# An antibody Fv against a DUF3718 domain-containing protein

The starting design is an antibody Fv sitting across a largely helical patch of a DUF3718 domain-containing protein from unclassified Colwelliaceae. Its heavy chain supplies mostly polar contacts, while its light chain lays aromatic rings against the surface. The structures and outcomes here all come from computer prediction, and none is a laboratory measurement.

Target: MKFTKLSIIALLIGISPATFASQYKFVASDDHPLTKVCVAAVQDNLLRYTRTVKNNGFTYQVIANHLKCNEQNIADFAYSYNSLRTAKFINAYKKNPVSFTEIAQYVPADKAQDIVVIKVSSR

Starting Fv: VH: QVQLVESGGGVVQPGRSLRLSCAASGFTFSDYYMHWVRQAPGKGLEWVALIEYKAGDKYYSDSVKGRFTISRDNSKNTLYLQLKSLRPDDTAVYYCVGWNGSYPEGEFHHWGQGTLVTVSS VL: DIQMTQSPSSLSASIGDRVTITCRASRHIYNALNWYQHKPGRAPKLLIYEASSLQAGVPSRFSGSGSGTDFTFTISSLQPEDFATYYCQQYFYAKFAFGGGTKVDIK

Folding the sequences together gives this model.
């Protein structure tokens, strides 16, 4: 899958900021260790991700190549929620790495009311 | 040509220590997960330890945890196993095993021929 | 720790027979399972990886199937050179585990 690099000089702010800086609340569908890994993958916190994988007894390679989160490979799942550092880390452990297009990031205006709840499943 | 050559085995008394080495050649050692696997006489294969290739995480079977230490020196293409507080049930052939680091379940496995450790009085 | 229960522990079969070996994991391991052949005096040889993928250079009479917790290894037509002990081995959890092995004797 290829995503077009979006060079947003913000072409006039307010166009589609949620696409790249949306406020998400991730809710685990269960307490399974693999679901915890899926949740960690979308928080764009590489230290938390790596600790979660290791503390639950997995290797990075096994997770990158076997785990699906919301029916997506975990790297694609992380990328789809703008967890770019974690997505790149996971992708580097895949048998067939994919190319991610870099996305310019900006802070959304005070859009706390725009929180989107995402239910996360490791199946 | 991929080669894994184990050394350092021998006959030792209970409670003593040994250091096993595994010299690797013919592949990019620093990209491989490295393992020790053993087989006691008349018994099956038993996984012993694993070390991640970025000099990172180490994992041990419960039978050796606290007594054995796995390590590697990527600059020398060498894997080590330090065996302490040896018991007679540690008697086995010890195999060095390499798994491709990009594909740990991977399509290529390399096994050494083993080195015998005998623990007896 | 994950346990791998392999059965049978031994079997005897004639040349040409179909041989089936099973392996059960105590926890879900997806398809992260290998099958090895071990002959006396030699290092173990990988036959099947990812539960069902045939390693390069391995004859097509060897096959594997299953996922999750229940796995099957099959030799479709036993040959004289297939006398060996066979092991399953999981790698989904970092603490790897082998099954107890199945010794195949040819009669």
């Amino acid at each position: 899958m290829k995503f077009t690099k979006l060079s947003i000089i913000a072409l006039l702010i307010g166009i589609s900021p949620a696409t790249f800086a949306s406020q998400y609340k991730f809710v685990a569908s269960d307490d399974h260790p693999l679901t915890k890994v899926c949740v960690a993958a979308v928080q764009d916190n590489l230290l938390r991700y790596t600790r979660t994988v290791k503390n639950n007894g997995f290797t990075y390679q096994v997770i990158a190549n076997h785990l699906k989160c919301n029916e997506q490979n975990i790297a694609d799942f992380a990328y789809s929620y703008n967890s770019l550092r974690t997505a790149k880390f996971i992708n580097a452990y895949k048998k067939n790495p994919v190319s991610f297009t870099e996305i310019a990031q900006y802070v959304p205006a005070d859009k706390a009311q725009d929180i989107v709840v995402i239910k996360v499943s490791s199946r | 040509q991929v080669q894994l050559v184990e050394s350092g085995g021998g006959v030792v008394q209970p409670g003593r220590s040994l250091r096993l080495s595994c010299a690797a050649s013919g592949f990019t050692f620093s990209d491989y997960y490295m393992h020790w696997v053993r087989q006691a006489p008349g018994k099956g294969l038993e996984w012993v330890a694993l070390i991640e290739y970025k000099a990172g995480d180490k994992y041990y079977s419960d039978s050796v945890k606290g007594r054995f230490t796995i390590s590697r020196d990527n600059s020398k293409n060498t894997l080590y196993l330090q065996l302490k507080s040896l018991r007679p049930d540690d008697t086995a052939v010890y195999y060095c095993v390499g798994w491709n680091g990009s594909y740990p379940e991977g399509e290529f496995h390399h096994w050494g021929q083993g080195t015998l450790v005998t623990v007896s009085s | 720790d994950i346990q791998m229960t392999q059965s049978p522990s031994s079997l005897s079969a004639s040349i040409g027979d179909r041989v089936t070996i099973t392996c059960r994991a105590s926890r879900h391991i997806y398809n992260a399972l290998n099958w090895y052949q071990h002959k006396p005096g030699r290092a173990p040889k990988l036959l099947i990886y990812e539960a069902s993928s045939l390693q390069a250079g391995v004859p097509s009479r060897f096959s594997g199937s299953g996922s999750g917790t229940d796995f099957t290894f099959t030799i479709s037509s036993l040959q004289p050179e297939d006398f060996a002990t066979y092991y399953c081995q999981q790698y989904f959890y970092a603490k790897f585990a082998f099954g107890g092995g199945t010794k195949v004797d040819i009669k």

Numbering is sequential along each chain. Binder residues are marked heavy or light, and all others belong to the target. Each variant is compared with the parent, the best design up to that point.

## Light CDR3 and the contacts around target Q61

The first variant combines heavy G101A, light A32D and light F92W. In the parent, the backbone of heavy G101 hydrogen-bonds to Q61, light A32 grazes H66, and light F92 rests against L34, F58, V62 and H66. The variant's complex is predicted to be far looser. No reliable pose emerges, so I can't assign blame, although tryptophan may be too bulky for this patch.

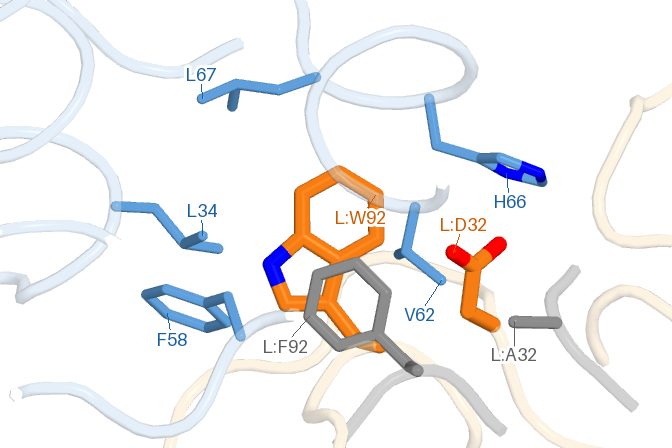
Light F92W and A32D near target L34, F58, V62 and H66, with old side chains gray, new ones orange and target residues blue. Here and below, any dashes link polar atoms that lie close in one sampled model; only those that persist from model to model count as bonds in the text.

Next come heavy Y33E, light F92Y and light Y93S. Heavy Y33 packs against Q61 and hydrogen-bonds to it, while both light-chain rings lean on F58. Predicted call: greatly reduced binding. The placement becomes uncertain, perhaps because too much aromatic contact goes at once.

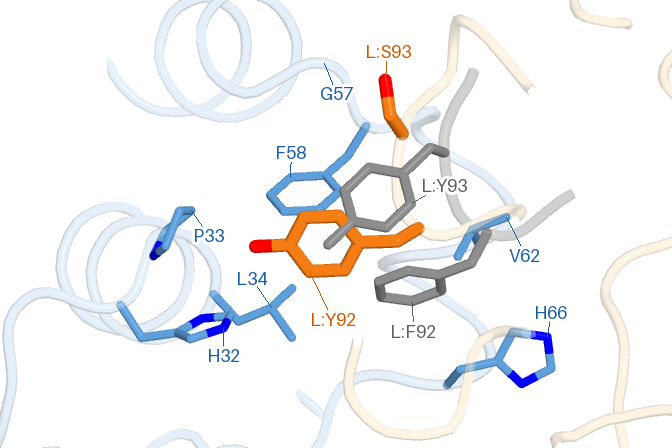
Light F92Y and Y93S near target L34, G57, F58 and V62.

Heavy Y33L and Y53G with light F92Y replace both tyrosines that hydrogen-bond to Q61, plus the phenylalanine over L34 and F58. The change seems to hurt predicted binding badly, and leaves no dependable pose. Neither leucine nor glycine has a side chain that could replace those bonds.

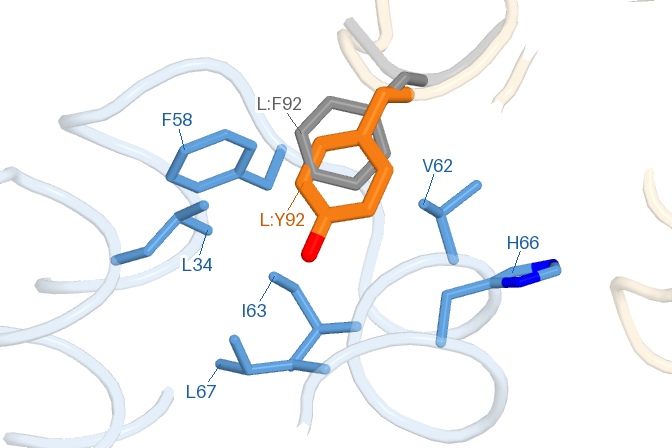
Light F92Y near target L34, F58, V62 and H66.

Another variant carries heavy S102Y, light F92Y and light Y93M. Heavy S102 only brushes Q61, N65 and Y93, and the light-chain pair covers F58. What happens to predicted binding is that it drops steeply. With the pose unresolved, crowding at heavy 102 is only a guess.

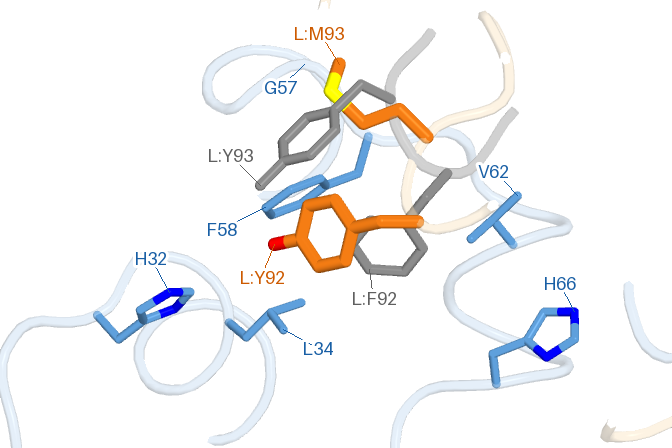
Light F92Y and Y93M near target L34, G57, F58 and V62.

Heavy G101S, heavy E107I and light Y93N alter the glycine bonded to Q61, a glutamate with no lasting contact, and a ring on F58. On this target: probable severe impairment. Again there is no trustworthy pose. Giving up that ring without adding packing elsewhere may be costly.

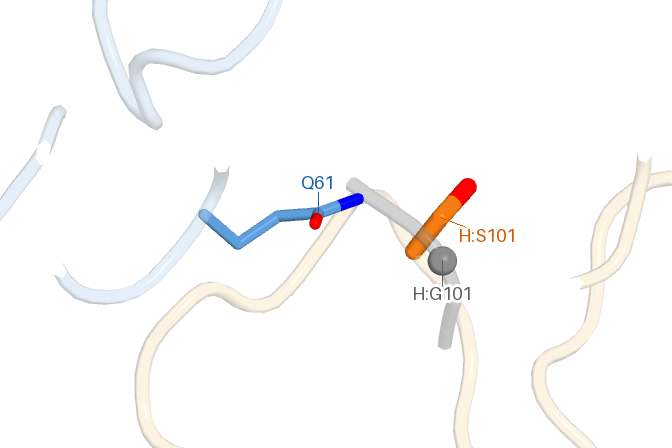
Heavy G101S beside target Q61, with the variant overlaid on the parent's pose.

## The heavy-chain loops and their light-chain neighbors

Now consider heavy Y53D, D57F and E105N. Heavy Y53 hydrogen-bonds to Q61, heavy D57 forms a salt bridge with target K54, and heavy E105 makes no consistent contact. The complex is likely no different in strength from the parent's. Heavy D53 lets go of Q61, heavy F57 still packs against target K54, and heavy N105 skims H66 and K95. Heavy E52 takes over the salt bridge, which may offset the losses. The parent stays.

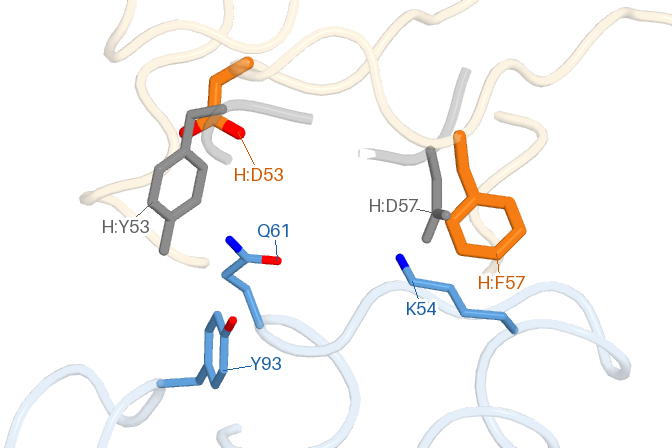
Heavy D57F and Y53D near target K54, Q61 and Y93.

The following variant has heavy Y33E, A55V and P104Y. Of the old residues, only heavy Y33 holds a steady contact, with Q61. The prediction is enhanced binding, and this becomes the parent. Heavy V55 settles against Y60 and F89, heavy E33 just reaches T59 and Q61, and heavy Y104 finds no stable partner. Heavy E52 also gains a hydrogen bond to target Y93, and heavy K54 meets A92. Valine's branched hydrocarbon suits an aromatic patch, so wider coverage by heavy CDR2 is a plausible reason.

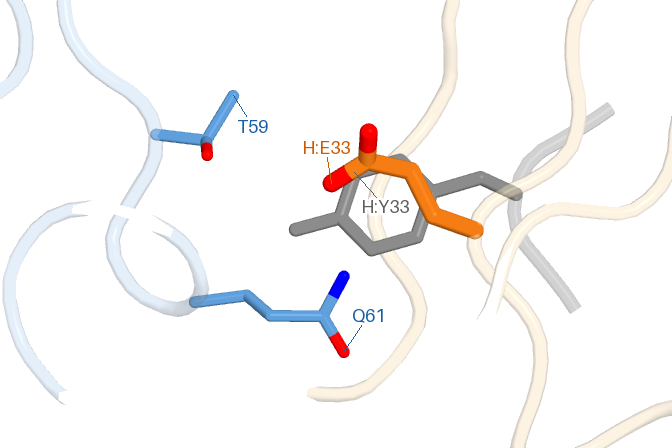
Heavy Y33E near target T59 and Q61.

Heavy G101L, light A32L and light Y93S follow. In this parent the glycine grazes Q61 and K95, the alanine grazes H66, and the tyrosine lies on F58. The change seems to help predicted binding, so all three carry forward. Heavy L101 packs against Q61 and V62 and bonds to Q61 through its backbone. Light L32 covers H66, light S93 brushes G57, and heavy Y104 now reaches K95. The leucines probably fill space that smaller residues, including alanine or serine at heavy 101, leave open.

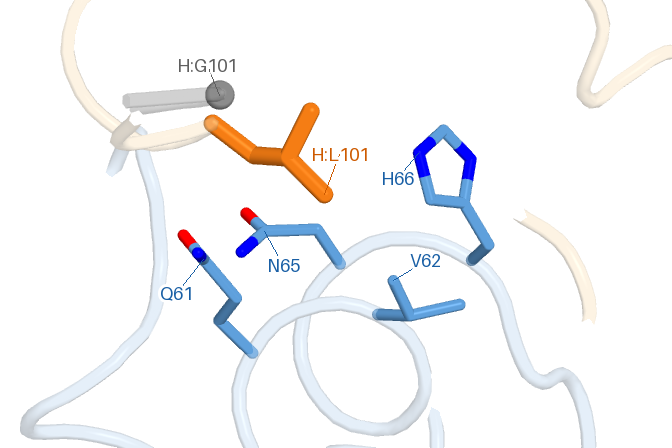
Heavy G101L near target Q61, V62, N65 and H66.

Heavy Y104H, light F92W and light S93P change the ring on K95, the ring on L34 and F58, and the serine beside G57. Predicted binding goes sharply down, and no convincing pose remains. Proline may distort light CDR3, and both variants with tryptophan at light 92 fare badly, though neither isolates it.

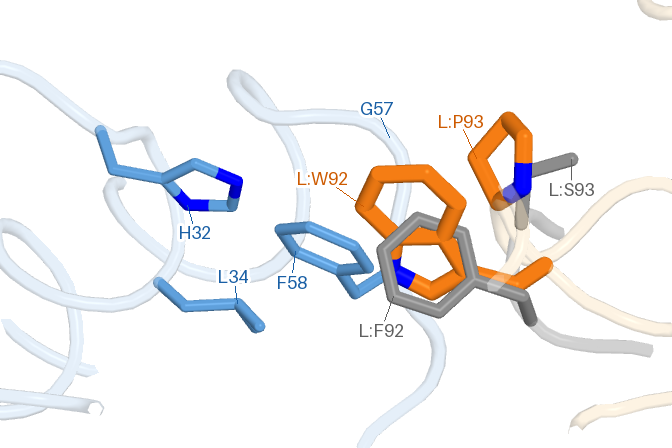
Light F92W and S93P near target L34, G57 and F58, with the variant overlaid on the parent's pose.

Next are heavy W99M, heavy N100S and light Y30S. The tryptophan packs against Q61 and V62, the asparagine skims Q61, and the tyrosine rests on L34. Against the target, this is a probable impairment. None of the replacements keeps a steady contact. Heavy L101 shifts toward target Y93 and K95, and both it and heavy E33 lose their hydrogen bonds to Q61. The smaller side chains may no longer hold the loop in place.

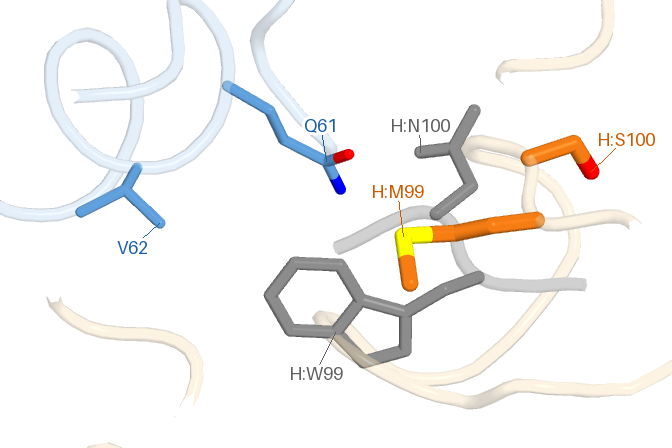
Heavy W99M and N100S near target Q61 and V62.

Heavy Y59N, heavy L101N and light S93R replace a tyrosine that touches target K54 and bonds to the F58 backbone, the leucine on Q61 and V62, and the serine near G57. The resulting complex is likely much looser than the parent's. Light R93 reaches F58 and the N56 backbone, but heavy N59 loses contact and heavy N101 merely brushes K95. Heavy E33 also loses its bond to Q61. Small polar amides appear to be poor substitutes for this packing.

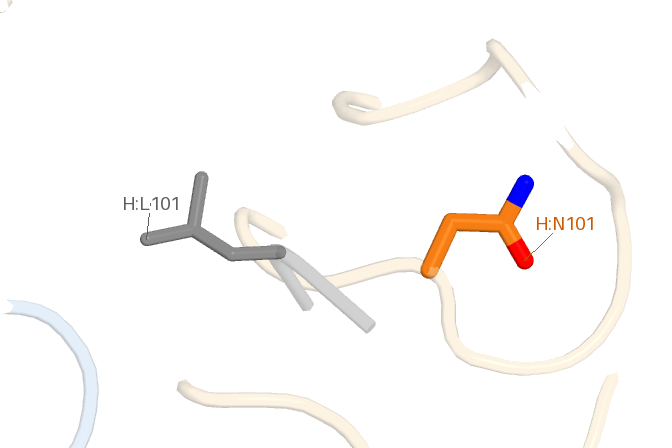
Heavy L101N, with the parent overlaid on the new pose and no target residue close enough to draw.

Heavy D57S, Y59W and L101I revisit two of those sites and remove the aspartate that pairs with target K54 and hydrogen-bonds to Y60. Predicted call: essentially no effect on binding, so the parent stands. Heavy S57 keeps the Y60 bond, heavy W59 packs against target K54 and T59, and heavy I101 retains the Q61 backbone bond while touching N65 and H66. Preserving a ring and a branched hydrophobe probably explains the tolerance.

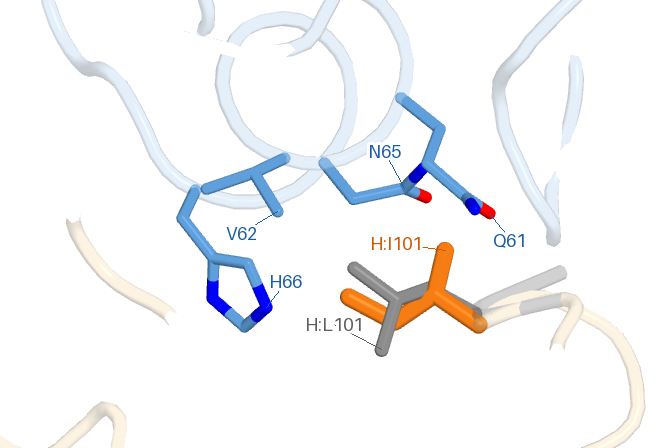
Heavy L101I near target Q61, V62, N65 and H66.

## The rim of the interface

This variant combines heavy Y104P, light F92Y and light F96H. Heavy Y104 lies on K95, light F92 lies on L34 and F58, and light F96 has no steady partner. The change seems to improve predicted binding, giving a new parent. Light Y92 keeps the same partners, while the restored heavy P104 and light H96 make no lasting contact. Heavy D57 loses its salt bridge and heavy W99 its packing, so the contacts don't explain the gain. Tyrosine at light 92 is evidently acceptable in this background, despite the earlier results.

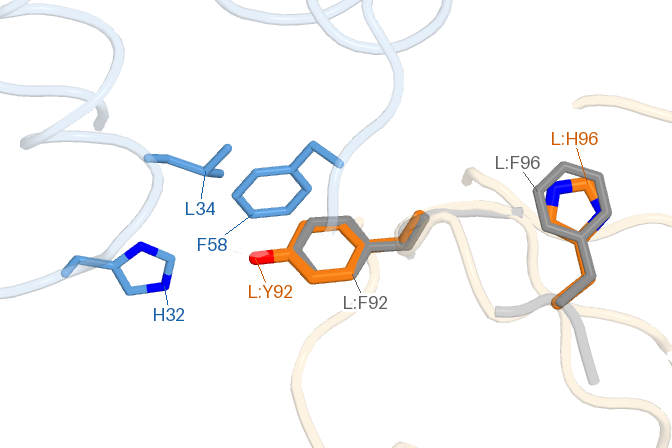
Light F92Y and F96H near target H32, L34 and F58.

Heavy K54I, W99M and E107I replace a lysine lying against A92 and target Y93, a tryptophan now only grazing Q61, and a glutamate without steady contact. Predicted binding falls a long way. Yet the new residues make much the same contacts as the old, which leaves the drop unexplained.

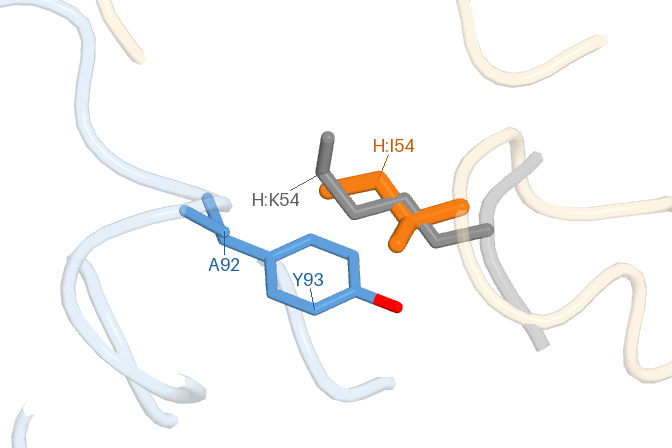
Heavy K54I near target A92 and Y93.

Heavy N100R, light Y30G and light L32D alter a glancing contact with Q61 and the packing on L34 and H66. The call on this target is a probable large impairment. Heavy R100 still only skims Q61, and light G30 abandons L34. Light D32 hydrogen-bonds to H66, while light E50 leaves H66 for a salt bridge with K95. Heavy E33 loses its Q61 bond. The new polar contacts apparently fail to repay these losses.

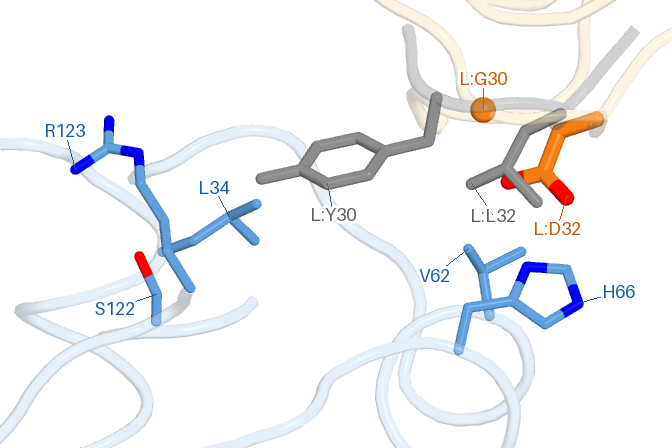
Light L32D and Y30G near target L34, V62 and H66.

## What the target wants

The best design carries heavy Y33E, A55V and G101L with light A32L, F92Y, Y93S and F96H. It has a confidently modelled interface and is predicted to bind far better than the start.

Final Fv: VH: QVQLVESGGGVVQPGRSLRLSCAASGFTFSDYEMHWVRQAPGKGLEWVALIEYKVGDKYYSDSVKGRFTISRDNSKNTLYLQLKSLRPDDTAVYYCVGWNLSYPEGEFHHWGQGTLVTVSS VL: DIQMTQSPSSLSASIGDRVTITCRASRHIYNLLNWYQHKPGRAPKLLIYEASSLQAGVPSRFSGSGSGTDFTFTISSLQPEDFATYYCQQYYSAKHAFGGGTKVDIK

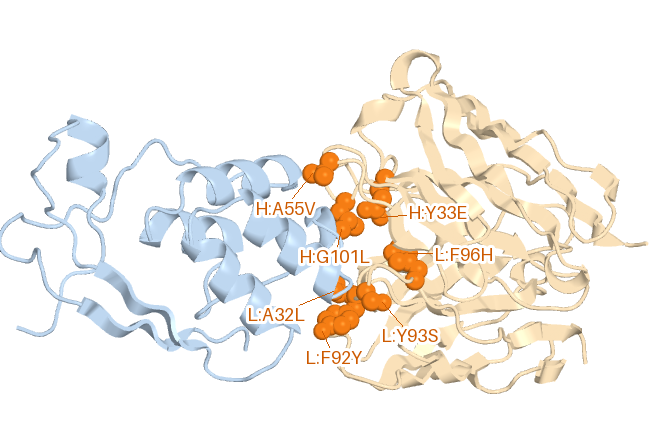
The whole final complex, with the target pale blue, the binder pale orange and side chains that differ from the start as orange spheres.

Since every variant changes several residues, preferences at single positions are inferences. The predictions favor leucine or isoleucine at heavy 101, packed against Q61 and bonded to it through the backbone, with heavy E33 also bonding to Q61. They favor valine at heavy 55 against Y60 and F89, an aromatic ring at heavy 59 by target K54, and a hydrogen-bonding side chain at heavy 57 for Y60. The salt bridge to target K54 looks dispensable.

On the light chain, they favor tyrosine at 30 over L34, leucine at 32 over H66, and tyrosine or phenylalanine at 92 over L34 and F58, with the backbone of light A94 bonded to G57. They argue against combinations containing tryptophan at light 92, aspartate at light 32, a small residue at light 30, alanine, serine or asparagine at heavy 101, methionine at heavy 99, or isoleucine at heavy 107.